# A nanobody interface with a DUF2203 family protein

The starting design is a nanobody (VHH) that sits against a DUF2203 family protein from Acidobacteriota, using all three CDR loops and part of its framework. None of the binders described here has been made or assayed; their structures and binding effects are predictions.

Target sequence: MPQRNPNQQKPRIFTLEEARQLVPWLMEASREAEARVFEIQQKAKDTRGAQTRSQRIIQYWAETVTKLGAEPKQPFTVDFDSGKDYFCWEYPEEDIYFRHDYHLGYAGRYRIEDSE

Starting design: QVQLQESGGGLVQPGGSLRLSCAASGSIGRIYNMGWYRQTPGNQRELVATILRTGYRYYADSLKGRFTISRENAENTVYLQMNSLKPEDTAIYYCKYGILRADGILEYYWGQGTQVTVSS

In silico complex, binder last:
Amino acid sequence: MPQRNPNQQKPRIFTLEEARQLVPWLMEASREAEARVFEIQQKAKDTRGAQTRSQRIIQYWAETVTKLGAEPKQPFTVDFDSGKDYFCWEYPEEDIYFRHDYHLGYAGRYRIEDSE
Amino acid sequence: QVQLQESGGGLVQPGGSLRLSCAASGSIGRIYNMGWYRQTPGNQRELVATILRTGYRYYADSLKGRFTISRENAENTVYLQMNSLKPEDTAIYYCKYGILRADGILEYYWGQGTQVTVSS
């Protein structure tokens, strides 16, 4: 039988304005995930168990980001494909201030200039 | 200003272990995350591991459980324990601290780098 391709979406390309409109939603989702992870890590007697429980919360966060058409990276970083590079947001940044080349990744982040 | 002091690099045989450390000093403020990156000649700096202010540890998939990041809670020091080292782990290792500014921007500070060489 052929492989099932349910709800395969086209890769979403964002303008900066479209990506910025998602930041309030990403802030809330990331705040909730971070708060849950913090509580697990603070109360845990067992580091490996805490990592496993925290990872499940982070996986859910990553799925939420993916449903918005964006690309989750290391928690809590989100990349938005602009068609030529990525706009890059990381919780708890209040807006999108950075971008990076496709090939340079997070380490290559630079500030978006207003007059660009 | 934040100043980062790295140590623990060196030459090691395949299969060996090294422990890197990075201590932060100065106006450390609100550390959001601490981490390690590495870079080989001709390539971009890549994530190795990061530890969030929550204590959650995140690792690049390529490490396959060989490296462990940890921190000393009271001393603003981050460690990278590297086990089962392979020649492909040869790189300059940089520590990175993310400091949260009052305006909500994460400002990053990088160490000077420490060489790790895995060779017979």

Numbering runs sequentially along each chain and follows no antibody scheme. Residues belong to the nanobody unless marked as the target's.

CDR2 lies across the target's helices and its loop residues P75 and F76. CDR1 hydrogen-bonds to target E34 and E90, while CDR3 covers a surface that includes target P92, Y97, F98 and Y106. Each design is made from, and compared with, the best one so far, called the parent.

## The CDR loops against the target's helices and loops

The first design combines Y32→L and Y56→F. In the parent, Y32 of CDR1 hydrogen-bonds to target E34 and rests on target P92, while Y56 of CDR2 nestles among target V37, Q51, S54, Q55, I58 and P75. The pair is predicted to be strongly deleterious, and no reliable binding arrangement emerges. Both replacements remove a hydroxyl group, but there is no telling which change matters.

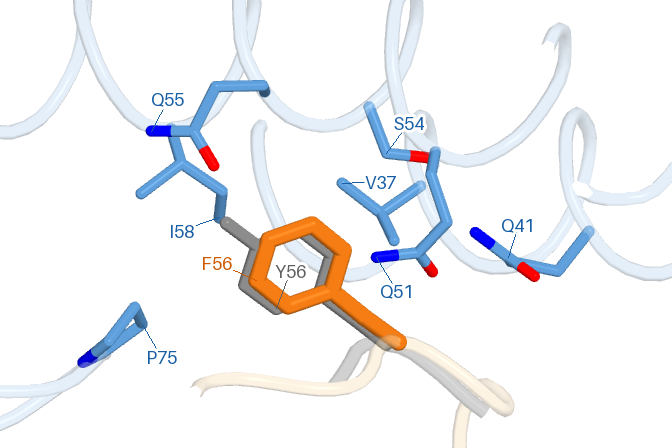
Y56→F beside target V37, Q51, S54, Q55, I58 and P75, with the old side chain in gray, the new one in orange and target residues in blue. The close-ups each come from a single predicted structure, whose polar contacts are dashed; the description keeps to bonds found in a majority of the models.

G55→R and G104→V add side chains where there are none. G55 of CDR2 grazes target Q41 and Q51, and G104 of CDR3 lies just within reach of target P92, E93 and E94. The predicted effect is severely deleterious, leaving the nanobody's placement uncertain. Glycine allows close approach and unusual backbone angles, so either replacement might crowd the target or strain its own loop.

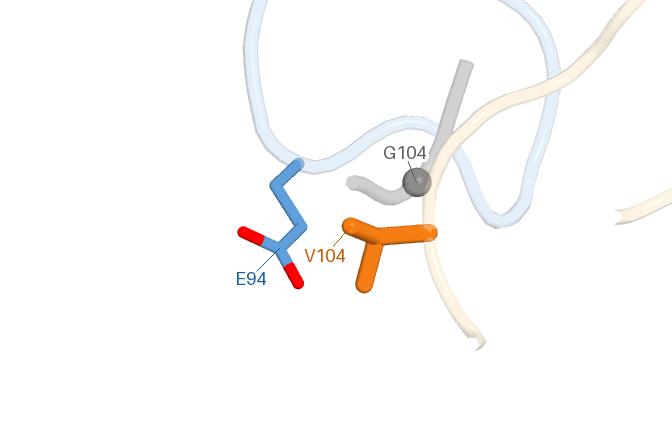
G104→V near target E94, with the variant overlaid on the parent's pose.

Y32→R and Y56→G alter the tyrosine that spans target E34 and P92 and the one that lies against the target's helices. Together they are predicted to be highly deleterious, and the complex cannot be modelled with confidence. Arginine could in principle pair with target E34, but glycine gives up a whole ring's worth of packing, a plausible though unproven cause.

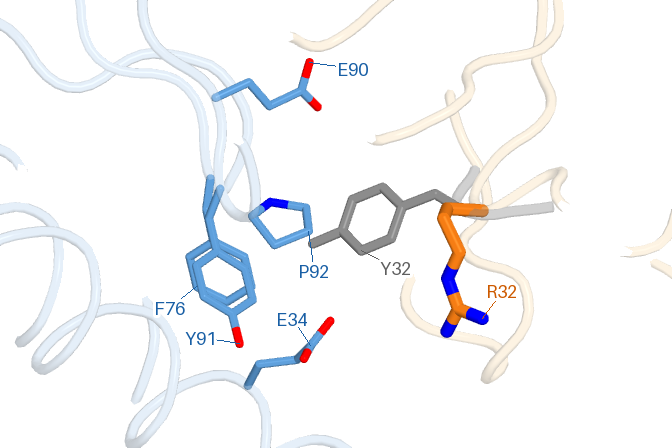
Y32→R, superimposed on the parent's pose, among target E34, F76, E90, Y91 and P92.

Within CDR2, R53 forms a salt bridge with target E34, and Y58 leans on target Q74 and P75. A design with R53→E and Y58→H is predicted to be strongly deleterious. It has no dependable contacts to inspect. Repulsion between the new glutamate and target E34 is a likely contributor, although the smaller ring at position 58 may also cost packing.

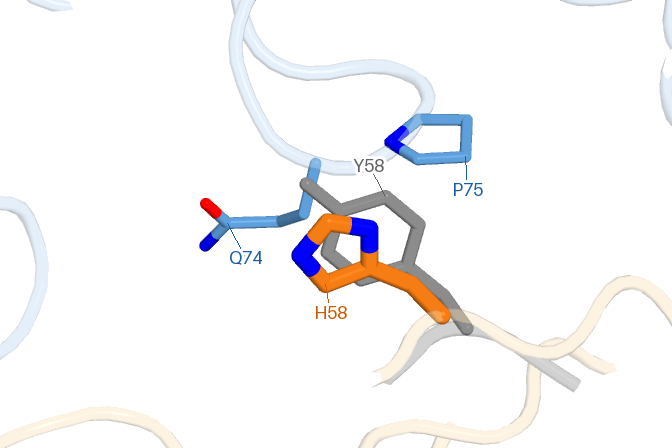
Y58→H beside target Q74 and P75, shown on the parent's pose.

Y58→H appears again with Y32→D, changing the ring on target Q74 and P75 along with the one bonded to target E34. The prediction is once more severely deleterious, with no well-defined docking. Aspartate would bring negative charge near target E34 and E90, but its effect cannot be separated from that of the histidine.

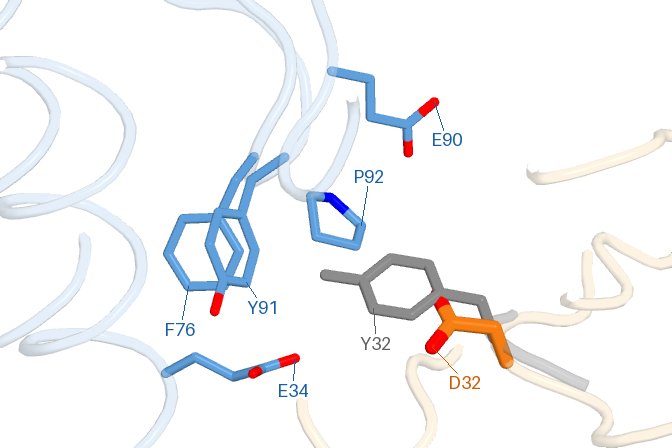
Y32→D, overlaid on the parent's pose, near target E34, F76, E90, Y91 and P92.

Another design joins Y32→N to R57→A. Y32 meets target E34 and P92 with its side chain, whereas R57 of CDR2 hydrogen-bonds to target Q51 through its backbone. This combination is predicted to be beneficial, and it becomes the parent. N32 only brushes target E90, Y91 and P92, and A57 keeps the backbone bond, which needs no particular side chain. In CDR3, K96 gains a hydrogen bond to target Y106, and L106 gains packing and a backbone hydrogen bond with target E93. A small, neutral residue at position 32 may let CDR3 settle closer, though neither replacement can be credited alone.

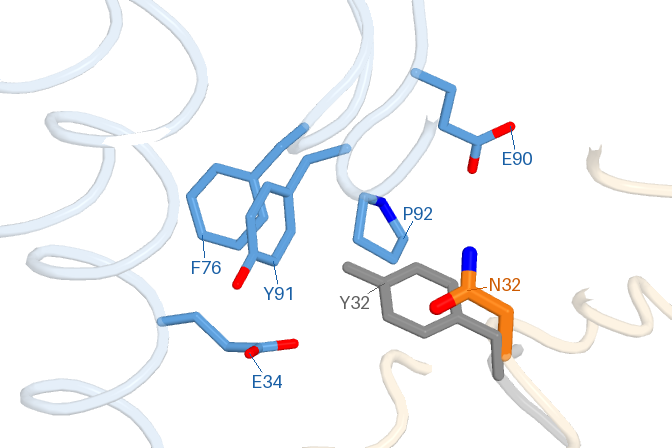
Y32→N among target E34, F76, E90, Y91 and P92.

## Around target P75, F76 and the neighbouring helix

With N32 and A57 carried forward, N32→V is paired with L52→V. N32 sits lightly against target E90, Y91 and P92, and L52 of CDR2 covers target P75 and F76. These replacements are predicted to be strongly deleterious. V32 rests on target P92, but V52 scarcely reaches target P75 and loses target F76. Y56 picks up target P75, while T54 parts from target V37. Valine is probably too short at position 52, although the change at 32 may contribute.

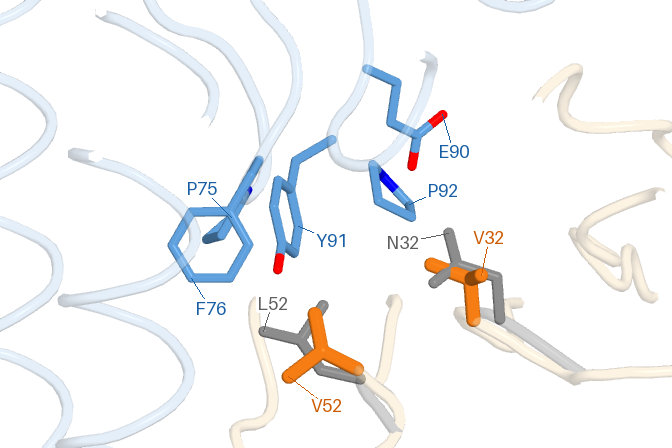
N32→V and L52→V with target P75, F76, E90, Y91 and P92.

T54→D changes a CDR2 residue that fits against target E34, V37 and F38 on a helix. On its own, it is predicted to be highly deleterious, and no trustworthy complex results. The likely reason is that aspartate removes a methyl group from a largely nonpolar patch and sets a negative charge beside target E34.

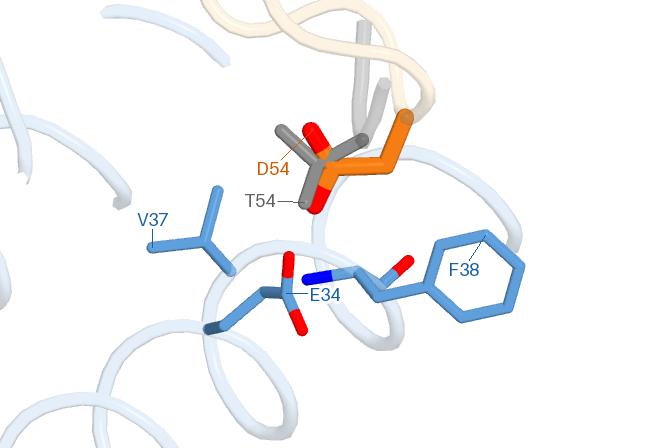
T54→D against target E34, V37 and F38, superimposed on the parent's pose.

L52→K and R53→E replace the leucine on target P75 and F76 and the arginine paired with target E34. A large deleterious effect is predicted, and the binding mode is unresolved. Either change could be responsible, since one puts a charge on a hydrophobic surface and the other turns attraction into repulsion.

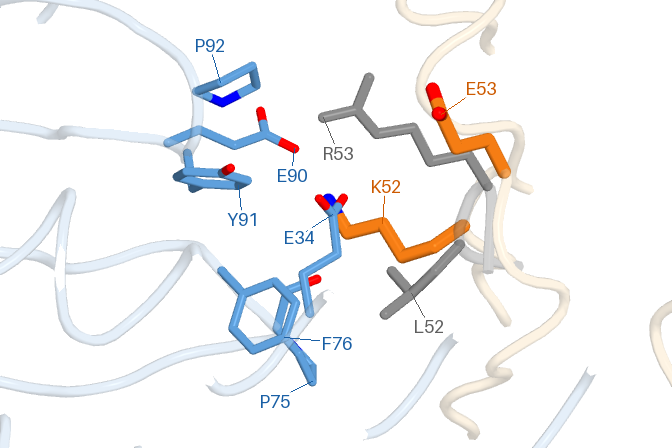
L52→K and R53→E on the parent's pose, with target E34, P75, F76 and E90.

In CDR1, N33 hydrogen-bonds to target E90. The single replacement N33→L is predicted to be severely deleterious. The nanobody docks differently, with L33 against target F38. Leucine resembles asparagine in shape but its side chain cannot hydrogen-bond, which suggests that a polar group here helps set the nanobody's orientation.

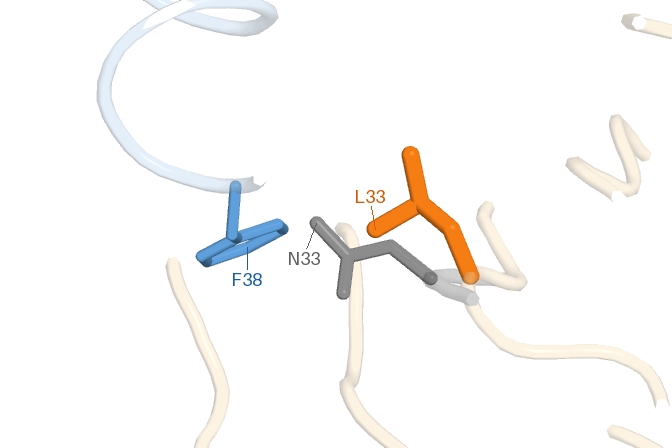
N33→L beside target F38, with the parent overlaid on the variant's pose.

L52→M exchanges the branched side chain on target P75 and F76 for a longer, unbranched one. It is predicted to be deleterious. M52 keeps target F76 but lets go of target P75. Hydrophobicity alone therefore seems insufficient, and leucine's fork may be what allows it to cover both rings.

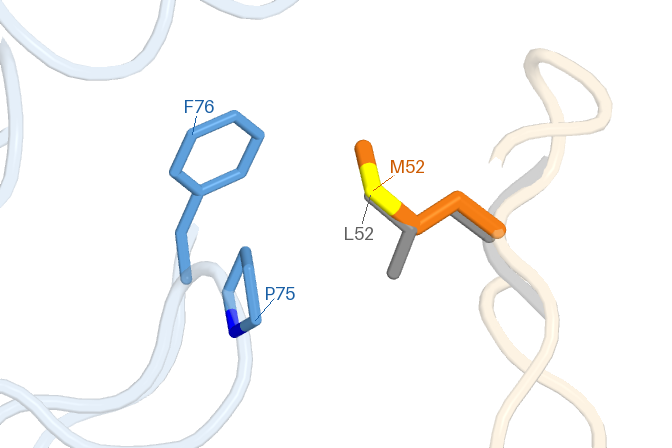
L52→M next to target P75 and F76.

L52→F and Y56→F place phenylalanine at two CDR2 sites, one facing target P75 and F76 and the other facing target V37, Q51, S54, Q55 and I58. The predicted outcome is strongly deleterious. F56 retains the tyrosine's packing, whereas F52 holds target P75 and loses target F76. Farther away, the hydrogen bonds from K96 to target Y106 and from L106 to target E93 disappear, as does the contact of Y108 with target R109. A bulky ring at 52 may shift the whole nanobody, but the missing hydroxyl at 56 cannot be dismissed.

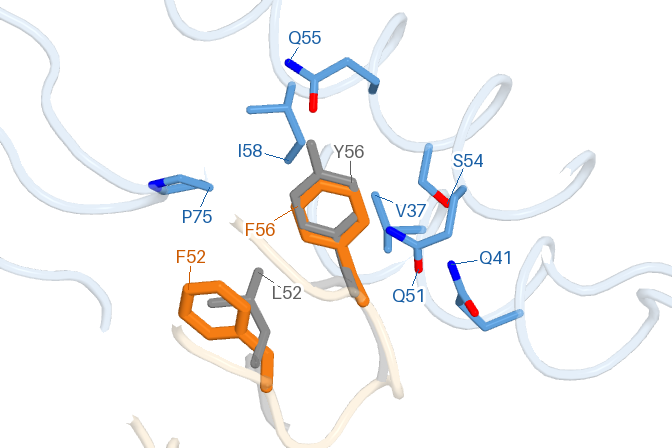
L52→F and Y56→F with target V37, Q51, S54, Q55, I58 and P75.

## CDR3 and the surface around target E90 and Y106

K96→R and L100→W enlarge two CDR3 side chains. K96 lies against target Y106 and hydrogen-bonds to it, and L100 rests on target P92. The design is predicted to be highly deleterious. W100 reaches target E93 as well as P92, but R96 only skims target Q74 and Y106. Y58 loses target P75, Y108 loses target R109, and the backbone bond from L106 to target E93 breaks. The added bulk seems to buy local contact at the expense of the wider fit.

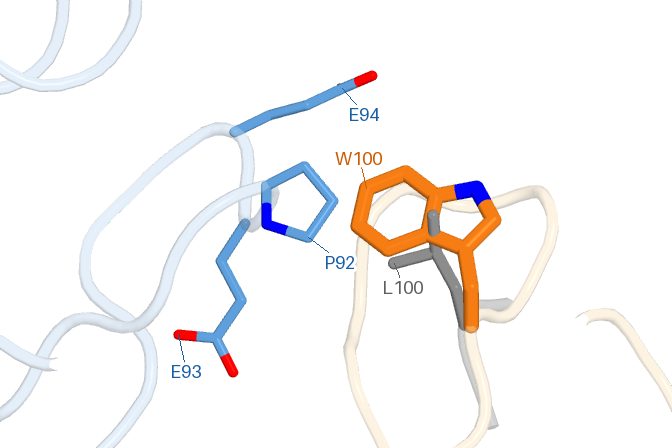
L100→W beside target P92, E93 and E94.

Y108→H alters a CDR3 ring that hydrogen-bonds to target E90 and Y106 and lies against target Y106 and R109. This replacement is predicted to be beneficial, and it joins N32 and A57 in the new parent. H108 preserves those contacts and adds a hydrogen bond to target R109. Framework Y37 now presses on target Y106, while N33 gives up its bond to target E90 but has one to the backbone of target P75. Histidine can both donate and accept hydrogen bonds, which probably suits a site between a glutamate and an arginine, and its smaller ring may allow a closer approach.

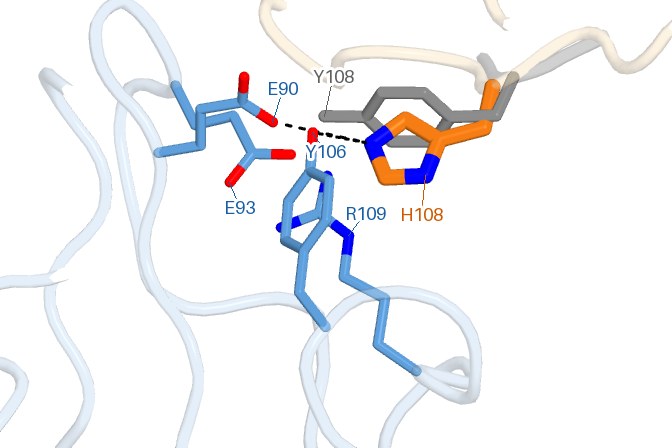
Y108→H among target E90, E93, Y106 and R109.

A102→S and L106→V come next. A102 has no lasting contact with the target, while L106 touches target E90, P92 and E93 and bonds to the last through its backbone. The pair is predicted to be neutral, so the parent stands. S102 remains unengaged, and V106 trades contact with target P92 for a backbone hydrogen bond to target R109. N33 switches from target P75 to target E90, framework Q44 loses its packing with target L104, and G104 loses a backbone bond to target E94. The gains and losses appear to cancel.

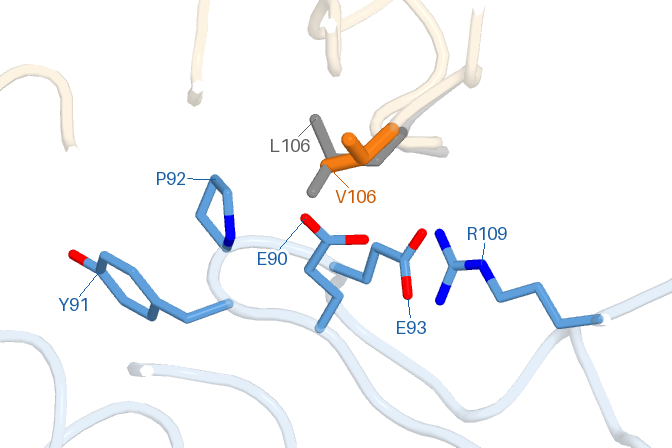
L106→V with target E90, Y91, P92, E93 and R109.

L106→V alone shortens the same side chain on target E90, P92 and E93. Its predicted effect is also neutral, and it is not carried forward. V106 makes the same exchange of contacts, N33 again turns to target E90, and the bonds from G104 to target E94 and from H108 to target R109 are lost. Position 106 apparently accepts either aliphatic residue, and the comparison suggests that A102→S matters little.

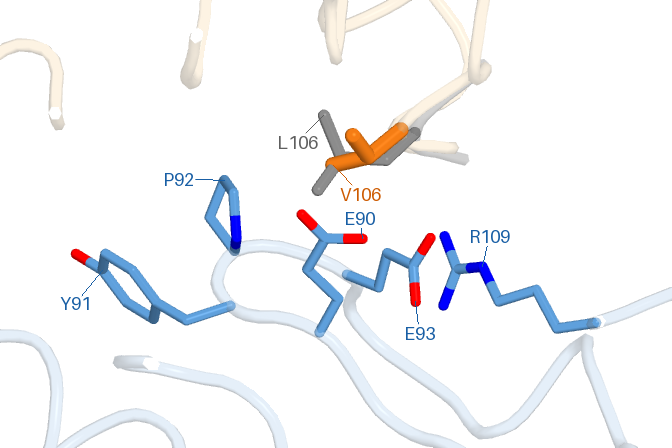
L106→V amid target E90, Y91, P92, E93 and R109.

## The interface as a whole

The best design carries Y32→N, R57→A and Y108→H. Relative to the start, these replacements together are predicted to be strongly beneficial, and the interface is modelled with confidence.

Final design: QVQLQESGGGLVQPGGSLRLSCAASGSIGRINNMGWYRQTPGNQRELVATILRTGYAYYADSLKGRFTISRENAENTVYLQMNSLKPEDTAIYYCKYGILRADGILEHYWGQGTQVTVSS

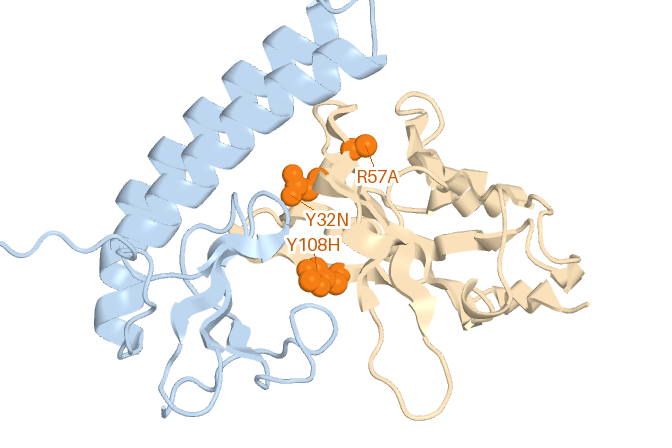
The final complex, with the target in pale blue, the nanobody in pale orange and the side chains that differ from the start as orange spheres.

In CDR2, the predictions favor keeping a closely fitted set of side chains: L52 across target P75 and F76, R53 paired with target E34, T54 and Y56 against the target's helices, and Y58 on target Q74 and P75. Single replacements support leucine at 52 and threonine at 54, while the case for the others rests on contacts and paired changes. Position 57 acts through its backbone, so alanine suffices.

Near target E90, the predictions favor compact polar residues. N32 and N33 hydrogen-bond to the target's backbone at Y91 and P75 respectively, and H108 links target E90, Y106 and R109. Around them, K96 and framework Y37 engage target Y106, L100 covers target P92, and I105 meets target Y97 and F98. Leucine and valine serve about equally at 106.

The predictions disfavor acidic residues facing target E34, leucine in place of the polar side chain at 33, and a change of shape at 52. With less certainty about the individual positions, they also disfavor added bulk at G55, G104, K96 and L100.